# A minibinder against a Chloroflexota adenylyltransferase

The starting design is a 66-residue helical minibinder that rests its first and third helices on the target, a probable nicotinate-nucleotide adenylyltransferase from Chloroflexota. All structures and effects described here are computed predictions, unverified by experiment.

Target: MKIGIFGGSFDPIHLGHIKIAKEAHHQYSLDKVVISPLNLTWEQKSNPKAKPTQRIKMCKLAIEGCNFLEVSSADIERGGVSRSIDTVNDIIAESQEGSLVHLIVGEDSATQIREWKDSGELLSKVKVLVAPRNFTGGKDLNKDFSWIDVDKMDVSSSTIRENIKMEKDWGRFVPPKVFDYIIKNKVYG

Starting binder: MDFSFLDSDSRFQLEYAIRGLLEIAKERGLDEEEFRRVIERAARESKSAEKVYWALYRWLYRKLRK

The predicted pose of the binder on its target:
Amino acid sequence: MKIGIFGGSFDPIHLGHIKIAKEAHHQYSLDKVVISPLNLTWEQKSNPKAKPTQRIKMCKLAIEGCNFLEVSSADIERGGVSRSIDTVNDIIAESQEGSLVHLIVGEDSATQIREWKDSGELLSKVKVLVAPRNFTGGKDLNKDFSWIDVDKMDVSSSTIRENIKMEKDWGRFVPPKVFDYIIKNKVYG
Amino acid sequence: MDFSFLDSDSRFQLEYAIRGLLEIAKERGLDEEEFRRVIERAARESKSAEKVYWALYRWLYRKLRK
Repeated sequence: MKIGIFGGSFDPIHLGHIKIAKEAHHQYSLDKVVISPLNLTWEQKSNPKAKPTQRIKMCKLAIEGCNFLEVSSADIERGGVSRSIDTVNDIIAESQEGSLVHLIVGEDSATQIREWKDSGELLSKVKVLVAPRNFTGGKDLNKDFSWIDVDKMDVSSSTIRENIKMEKDWGRFVPPKVFDYIIKNKVYG
Repeated sequence: MDFSFLDSDSRFQLEYAIRGLLEIAKERGLDEEEFRRVIERAARESKSAEKVYWALYRWLYRKLRK
């Protein structure tokens, strides 16, 4: 089985995230992609704003009707600072023997991944798929990594959160059920 | 609804979003005819997908916030 792991804060999950996951699934013939909301980041100022349970719920709502997308709560249940190696090990432990694991990361993370603690073990267990930040023609800094060919989407969770507070345009950047959830539960404001 | 001012991809994306939001409106008991009128007016007056999205999401936000 070919499995993608897409880690992130998902604060909130948005259409850019969904596009990346679907393109990874299609382009690399993955059997499934696991959306894995992190608990805490190493940099405290970058910690998620919504409660972990809210981010899990929004992710679940966002993937409804898509049979190759799944949500894992493992990082949140484990607690503490989330590390990709722990996420990967949890998914491997729950997977069929011989499964091939792909780690989906953003371009910024891809440039730093070899400097992470336990990067050698991590990279021995996964194939890295890189989502470009601004354009598909970026530097080939890590020739062992593969690019996901995805259209540029100028949307970020931080922009969505800011626009909610400022009552600017934000709803079209999230799946309809996530839009409804944010309003109903007054997430982010 | 007349979205002939849009190319095929933009029209597909807009119609797909409208379908999802209509289901939300139904679940929350909103007037489906008013939902349709908001979209039709914005499309007729602006000929812009972005303006149709904005009008629809703004109307929904006001209705659902209560």

On binder helix 1, L21 and I24 lie against target P176, and R28 pairs with target D180. On helix 3, Y53, W54 and Y57 cover the target's 168–172 stretch, Y57 and L60 meet its F179, Y61 and L64 meet its I183, and R65 pairs with its E167.

Substitutions always refer to the binder. Each mutant is built from and compared with the incumbent, the best design so far.

## Helix 1 and its neighbours

Problem: Is binding impaired by I24D/R28L/Y57V?

Solution: Yes, severely, the prediction says, and no reliable pose remains. The mutant puts a negative charge near target D180, removes the salt bridge to it and shrinks the side chain covering target F179. Any of these could be responsible.

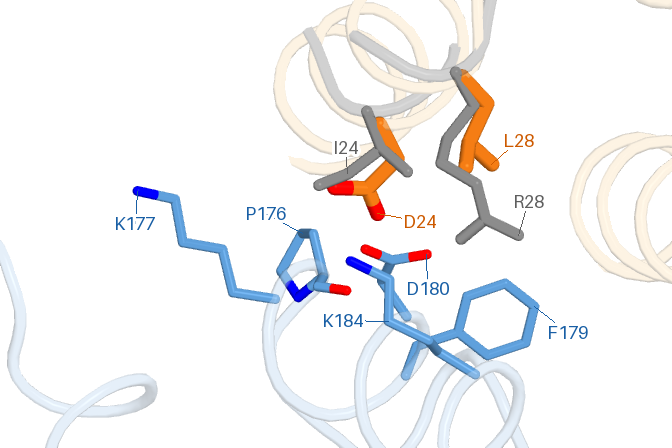
I24D/R28L overlaid on the earlier pose near target P176, D180 and K184, with old side chains gray, new ones orange and target residues blue. These views use one predicted model apiece and draw its polar contacts as dashes; some don't hold up in repeat predictions, and the text doesn't count them.

Problem: Does R28G cost anything in binding?

Solution: Yes, predicted binding drops. Glycine has no side chain to reach target D180 and tends to destabilize helices. Binder R65 also trades its salt bridge with target E167 for a backbone hydrogen bond to target G189.

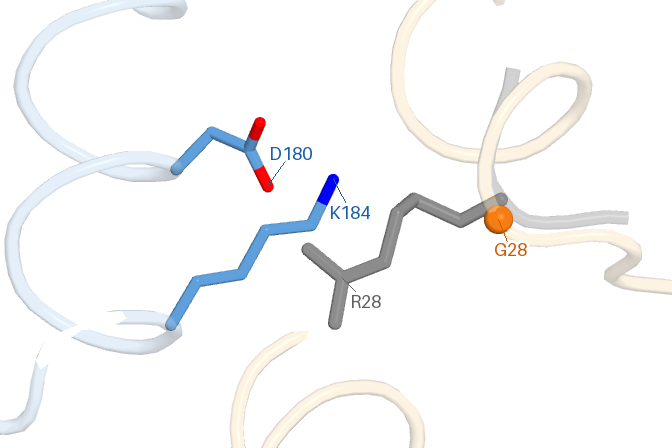
R28G beside target D180 and K184.

Problem: Is L21V/R28K/L60V a stronger binder, a weaker one, or unchanged?

Solution: Much weaker in the model, with no dependable placement. Lysine keeps the charge, but both valines are shorter and less suited to helices than the leucines that met target P176 and F179. Their effects cannot be separated.

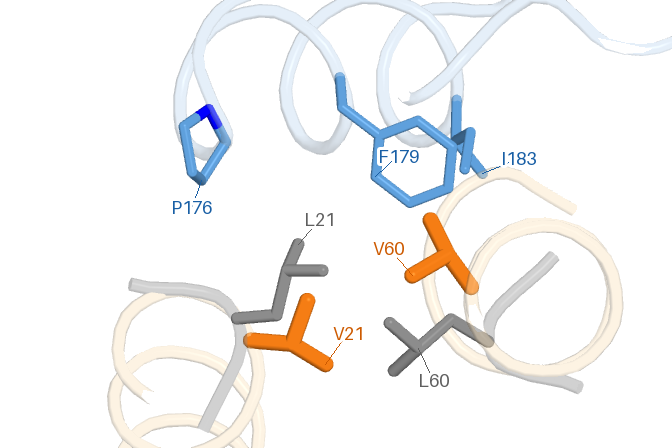
L21V/L60V overlaid on the earlier pose near target P176, F179 and I183.

Problem: Would R28W tighten or loosen the grip?

Solution: It is expected to loosen it. Tryptophan hydrogen-bonds to target D180 and leans on target K184, but the salt bridge goes. Binder E27 now sits close to D180, suggesting repulsion between the acids.

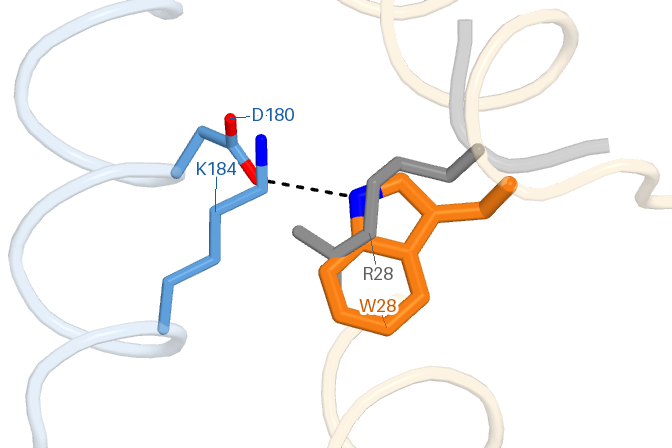
R28W beside target D180 and K184.

Problem: Is binding worse or better with D9K/E27K?

Solution: Better, as computed, and this becomes the incumbent. K9 only grazes target D151, K27 has no lasting partner, and binder R28 no longer sits near the like-charged target K184. Swapping two acids for bases plausibly suits the target's nearby aspartates, though neither substitution is tested alone.

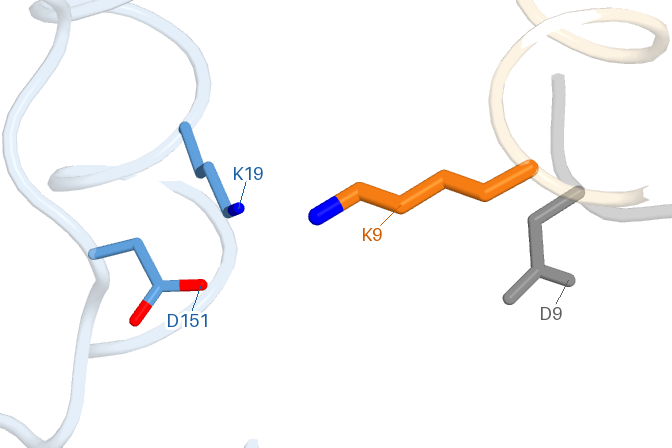
D9K with target K19 and D151.

Problem: Does R28Y impair binding?

Solution: Yes, the predicted loss is large. Tyrosine rests on target D180 and hydrogen-bonds to it, while binder K27 takes over the salt bridge. These reasonable-looking contacts do not explain the drop.

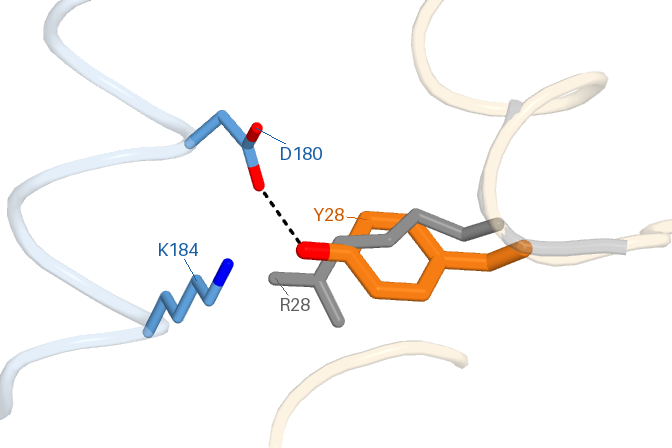
R28Y beside target D180 and K184.

## Helix 3, from target R172 to I183

Problem: Is there a binding cost to Y53Q?

Solution: Yes, modelled binding falls. Glutamine still lies against target R172, now joined by binder E50, but may cover the flat guanidinium group less well than an aromatic ring.

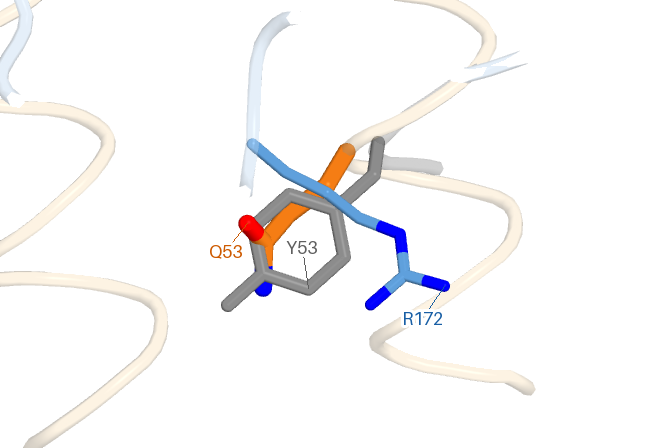
Y53Q against target R172.

Problem: Where does R28A/L64W/R65Q belong: stronger, weaker or unchanged?

Solution: Far weaker by prediction, with its position left uncertain. It removes the bridge to target D180, puts a bulky ring where leucine met target I183, and neutralizes an arginine that only brushed target E167 and I183.

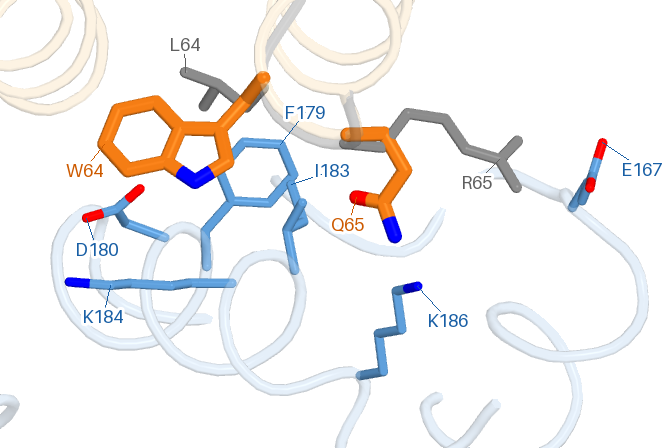
L64W/R65Q overlaid on the earlier pose near target E167, F179 and I183.

Problem: Does R28K/L64E/R65F tighten or loosen the hold?

Solution: The computed hold loosens greatly, and no convincing pose emerges. Glutamate is a poor chemical match for hydrophobic target I183, although the other two substitutions may contribute.

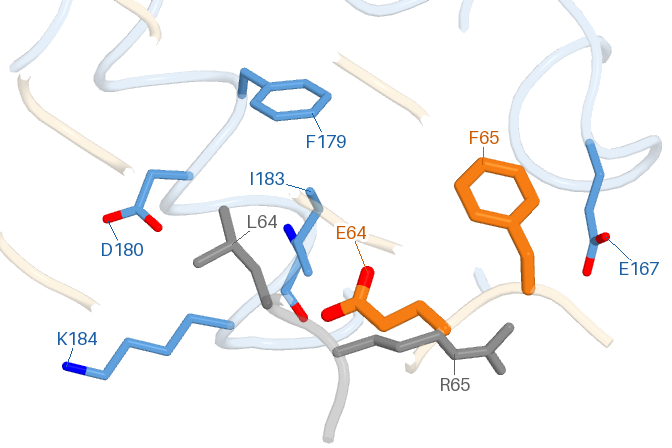
L64E/R65F overlaid on the earlier pose near target E167, D180 and I183.

Problem: Does binding get worse or better with Y57F?

Solution: Far worse in the model, which cannot settle on a pose. Tyrosine sat against target G171, R172 and F179, and phenylalanine lacks only its hydroxyl. That group seems important, perhaps as a polar partner for the loop, although no hydrogen bond from it is identified.

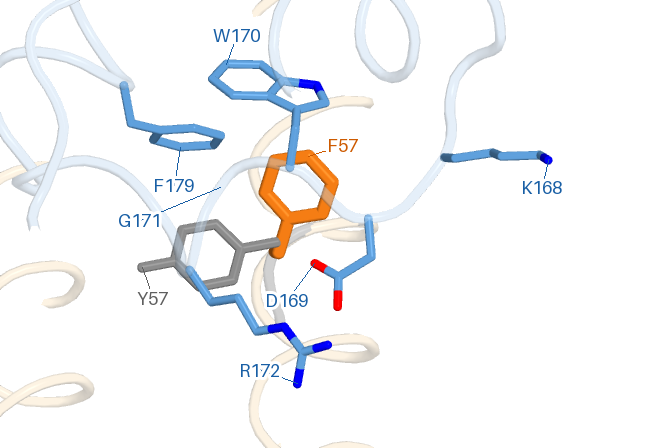
Y57F among target D169, G171, R172 and F179.

Problem: Is binding harmed by K9E/Y57R/Y61S?

Solution: Yes, heavily, by prediction, leaving no trustworthy pose. The rings on target F179 and I183 both disappear, and an acid returns near target D151. Given Y57F, losing Y57 might suffice.

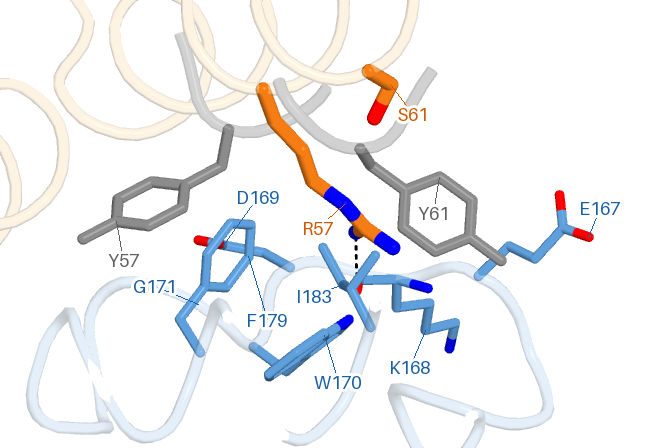
Y57R/Y61S near target G171, F179 and I183.

## Both helices around target P176, F179 and D180

Problem: Does R28W cost any binding now that K9 and K27 are present?

Solution: No, it gains predicted binding and becomes the incumbent. Tryptophan again hydrogen-bonds to target D180, and lies against both D180 and K184. This time binder K27 bridges to D180, where E27 had offered a like charge, which may help explain the reversal. That bridge also accompanied R28Y, so more is needed, perhaps the target K184 contacts made by W28 and, newly, binder L64.

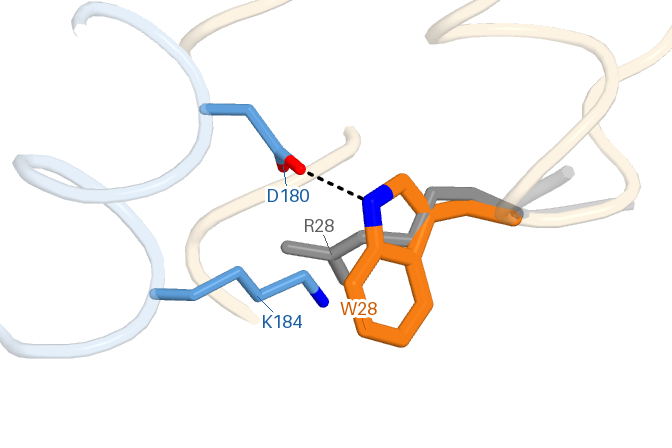
R28W with target D180 and K184.

Problem: Should G20V/K27Y/W28N be classed as stronger, weaker or unchanged?

Solution: Much weaker, as modelled, with no credible placement. It gives up both the salt bridge and the ring at target D180, and adds bulk where glycine skimmed target P176.

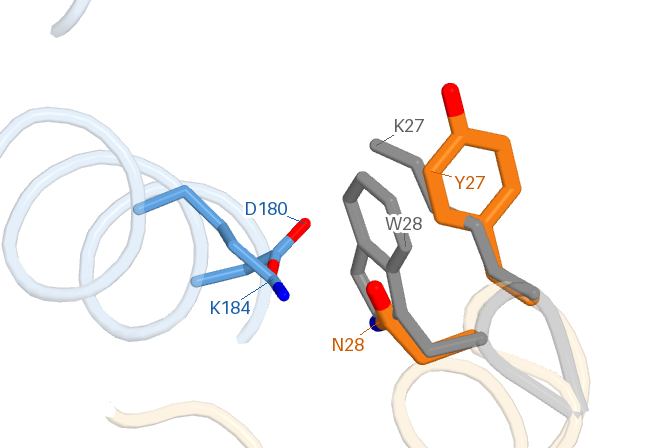
K27Y/W28N overlaid on the earlier pose near target D180 and K184.

Problem: Would L60A make the grip tighter or looser?

Solution: Tighter, the model predicts, and it is carried forward. Alanine still touches target F179, binder L21 shifts there from target P176, and binder L64 joins them. The smaller side chain apparently lets its neighbours close around the ring.

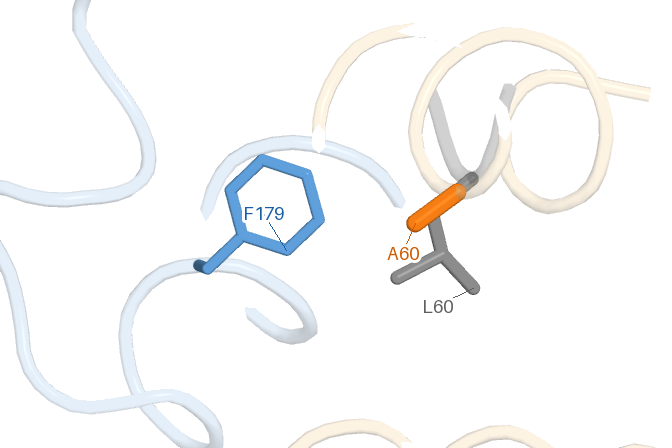
L60A against target F179.

Problem: Is binding worse or better with W28Y/Y53Q/W54N?

Solution: Predicted binding is better, giving a new incumbent. Y28 keeps the hydrogen bond to target D180, and Q53 stays on target R172. N54 still touches target D169 and adds a hydrogen bond to R172. Elsewhere, binder R58 pairs with D169, E50 leaves that acid's vicinity for R172, and Y16 settles on target P176.

Polar partners plausibly suit this charged loop. Tyrosine at 28 and glutamine at 53 each fared worse alone in earlier backgrounds, but N54 is never isolated, so the credit goes to the combination.

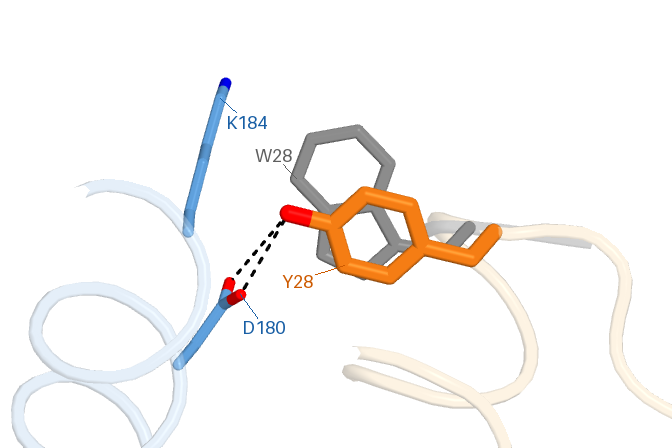
W28Y beside target D180 and K184.

Problem: Does Y16L/Y57T weaken binding?

Solution: Yes, sharply in the prediction, and the pose becomes unreliable. One ring leaves target L15 and P176, and the other leaves target G171, R172 and F179. This fits the earlier sensitivity of position 57, though Y16 may matter too.

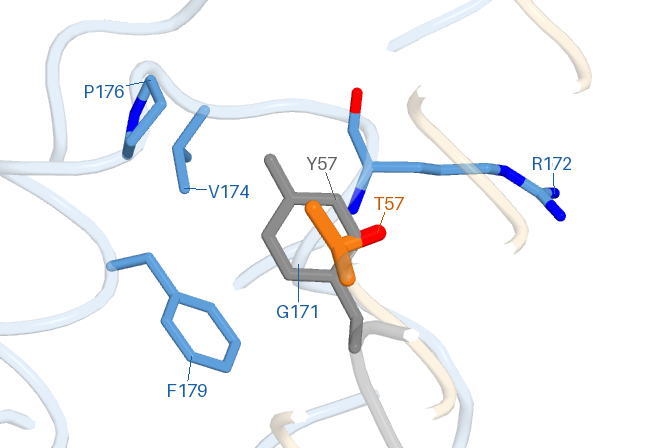
Y57T near target G171, R172 and F179.

Problem: Does G20N come at a cost in binding?

Solution: Yes, a large computed one. Asparagine presses on target P176, which glycine hardly touched, and binder Y16 loses its contact there. The added side chain probably takes up room needed for a close fit.

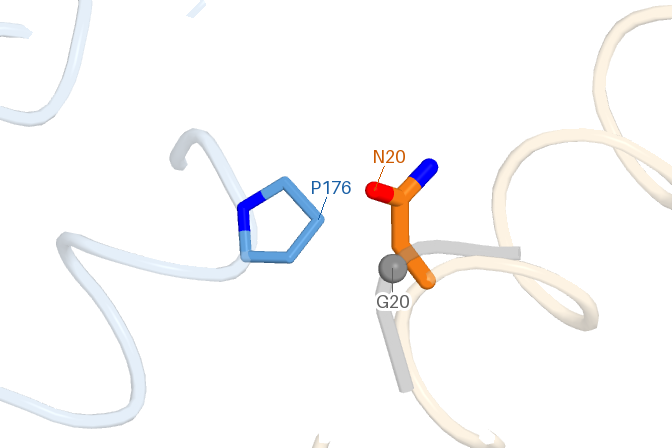
G20N against target P176.

## What the target wants

The best design overall is D9K/E27K/R28Y/Y53Q/W54N/L60A, predicted to bind far better than the start and with a confidently modelled interface.

Final binder: MDFSFLDSKSRFQLEYAIRGLLEIAKKYGLDEEEFRRVIERAARESKSAEKVQNALYRWAYRKLRK

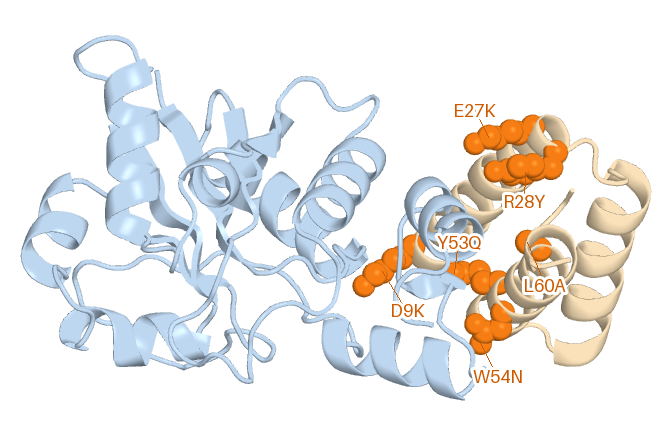
The final complex, with the target pale blue, the binder pale orange and side chains that differ from the start as orange spheres.

The predictions favor a snug hydrophobic centre. Binder Y57 covers target G171, R172 and F179, and a small A60 shares F179 with L21 and L64. Y61 and L64 cover target I183, while Y16 and I24 meet target P176, with glycine at 20 leaving room.

Around that centre, they favor complementary charges and hydrogen bonds. Binder K9, K27 and R58 pair with target D151, D180 and D169, respectively, while E50, Q53 and N54 gather at target R172. Position 28 can be an aromatic hydrogen-bond donor to D180, but only in suitable surroundings that include K27.

They argue against replacing Y57, even with phenylalanine, adding bulk at 20, or leaving D180 without a positive partner. Acids facing the target's aspartates or I183 also look unfavorable, though that evidence comes from combined substitutions.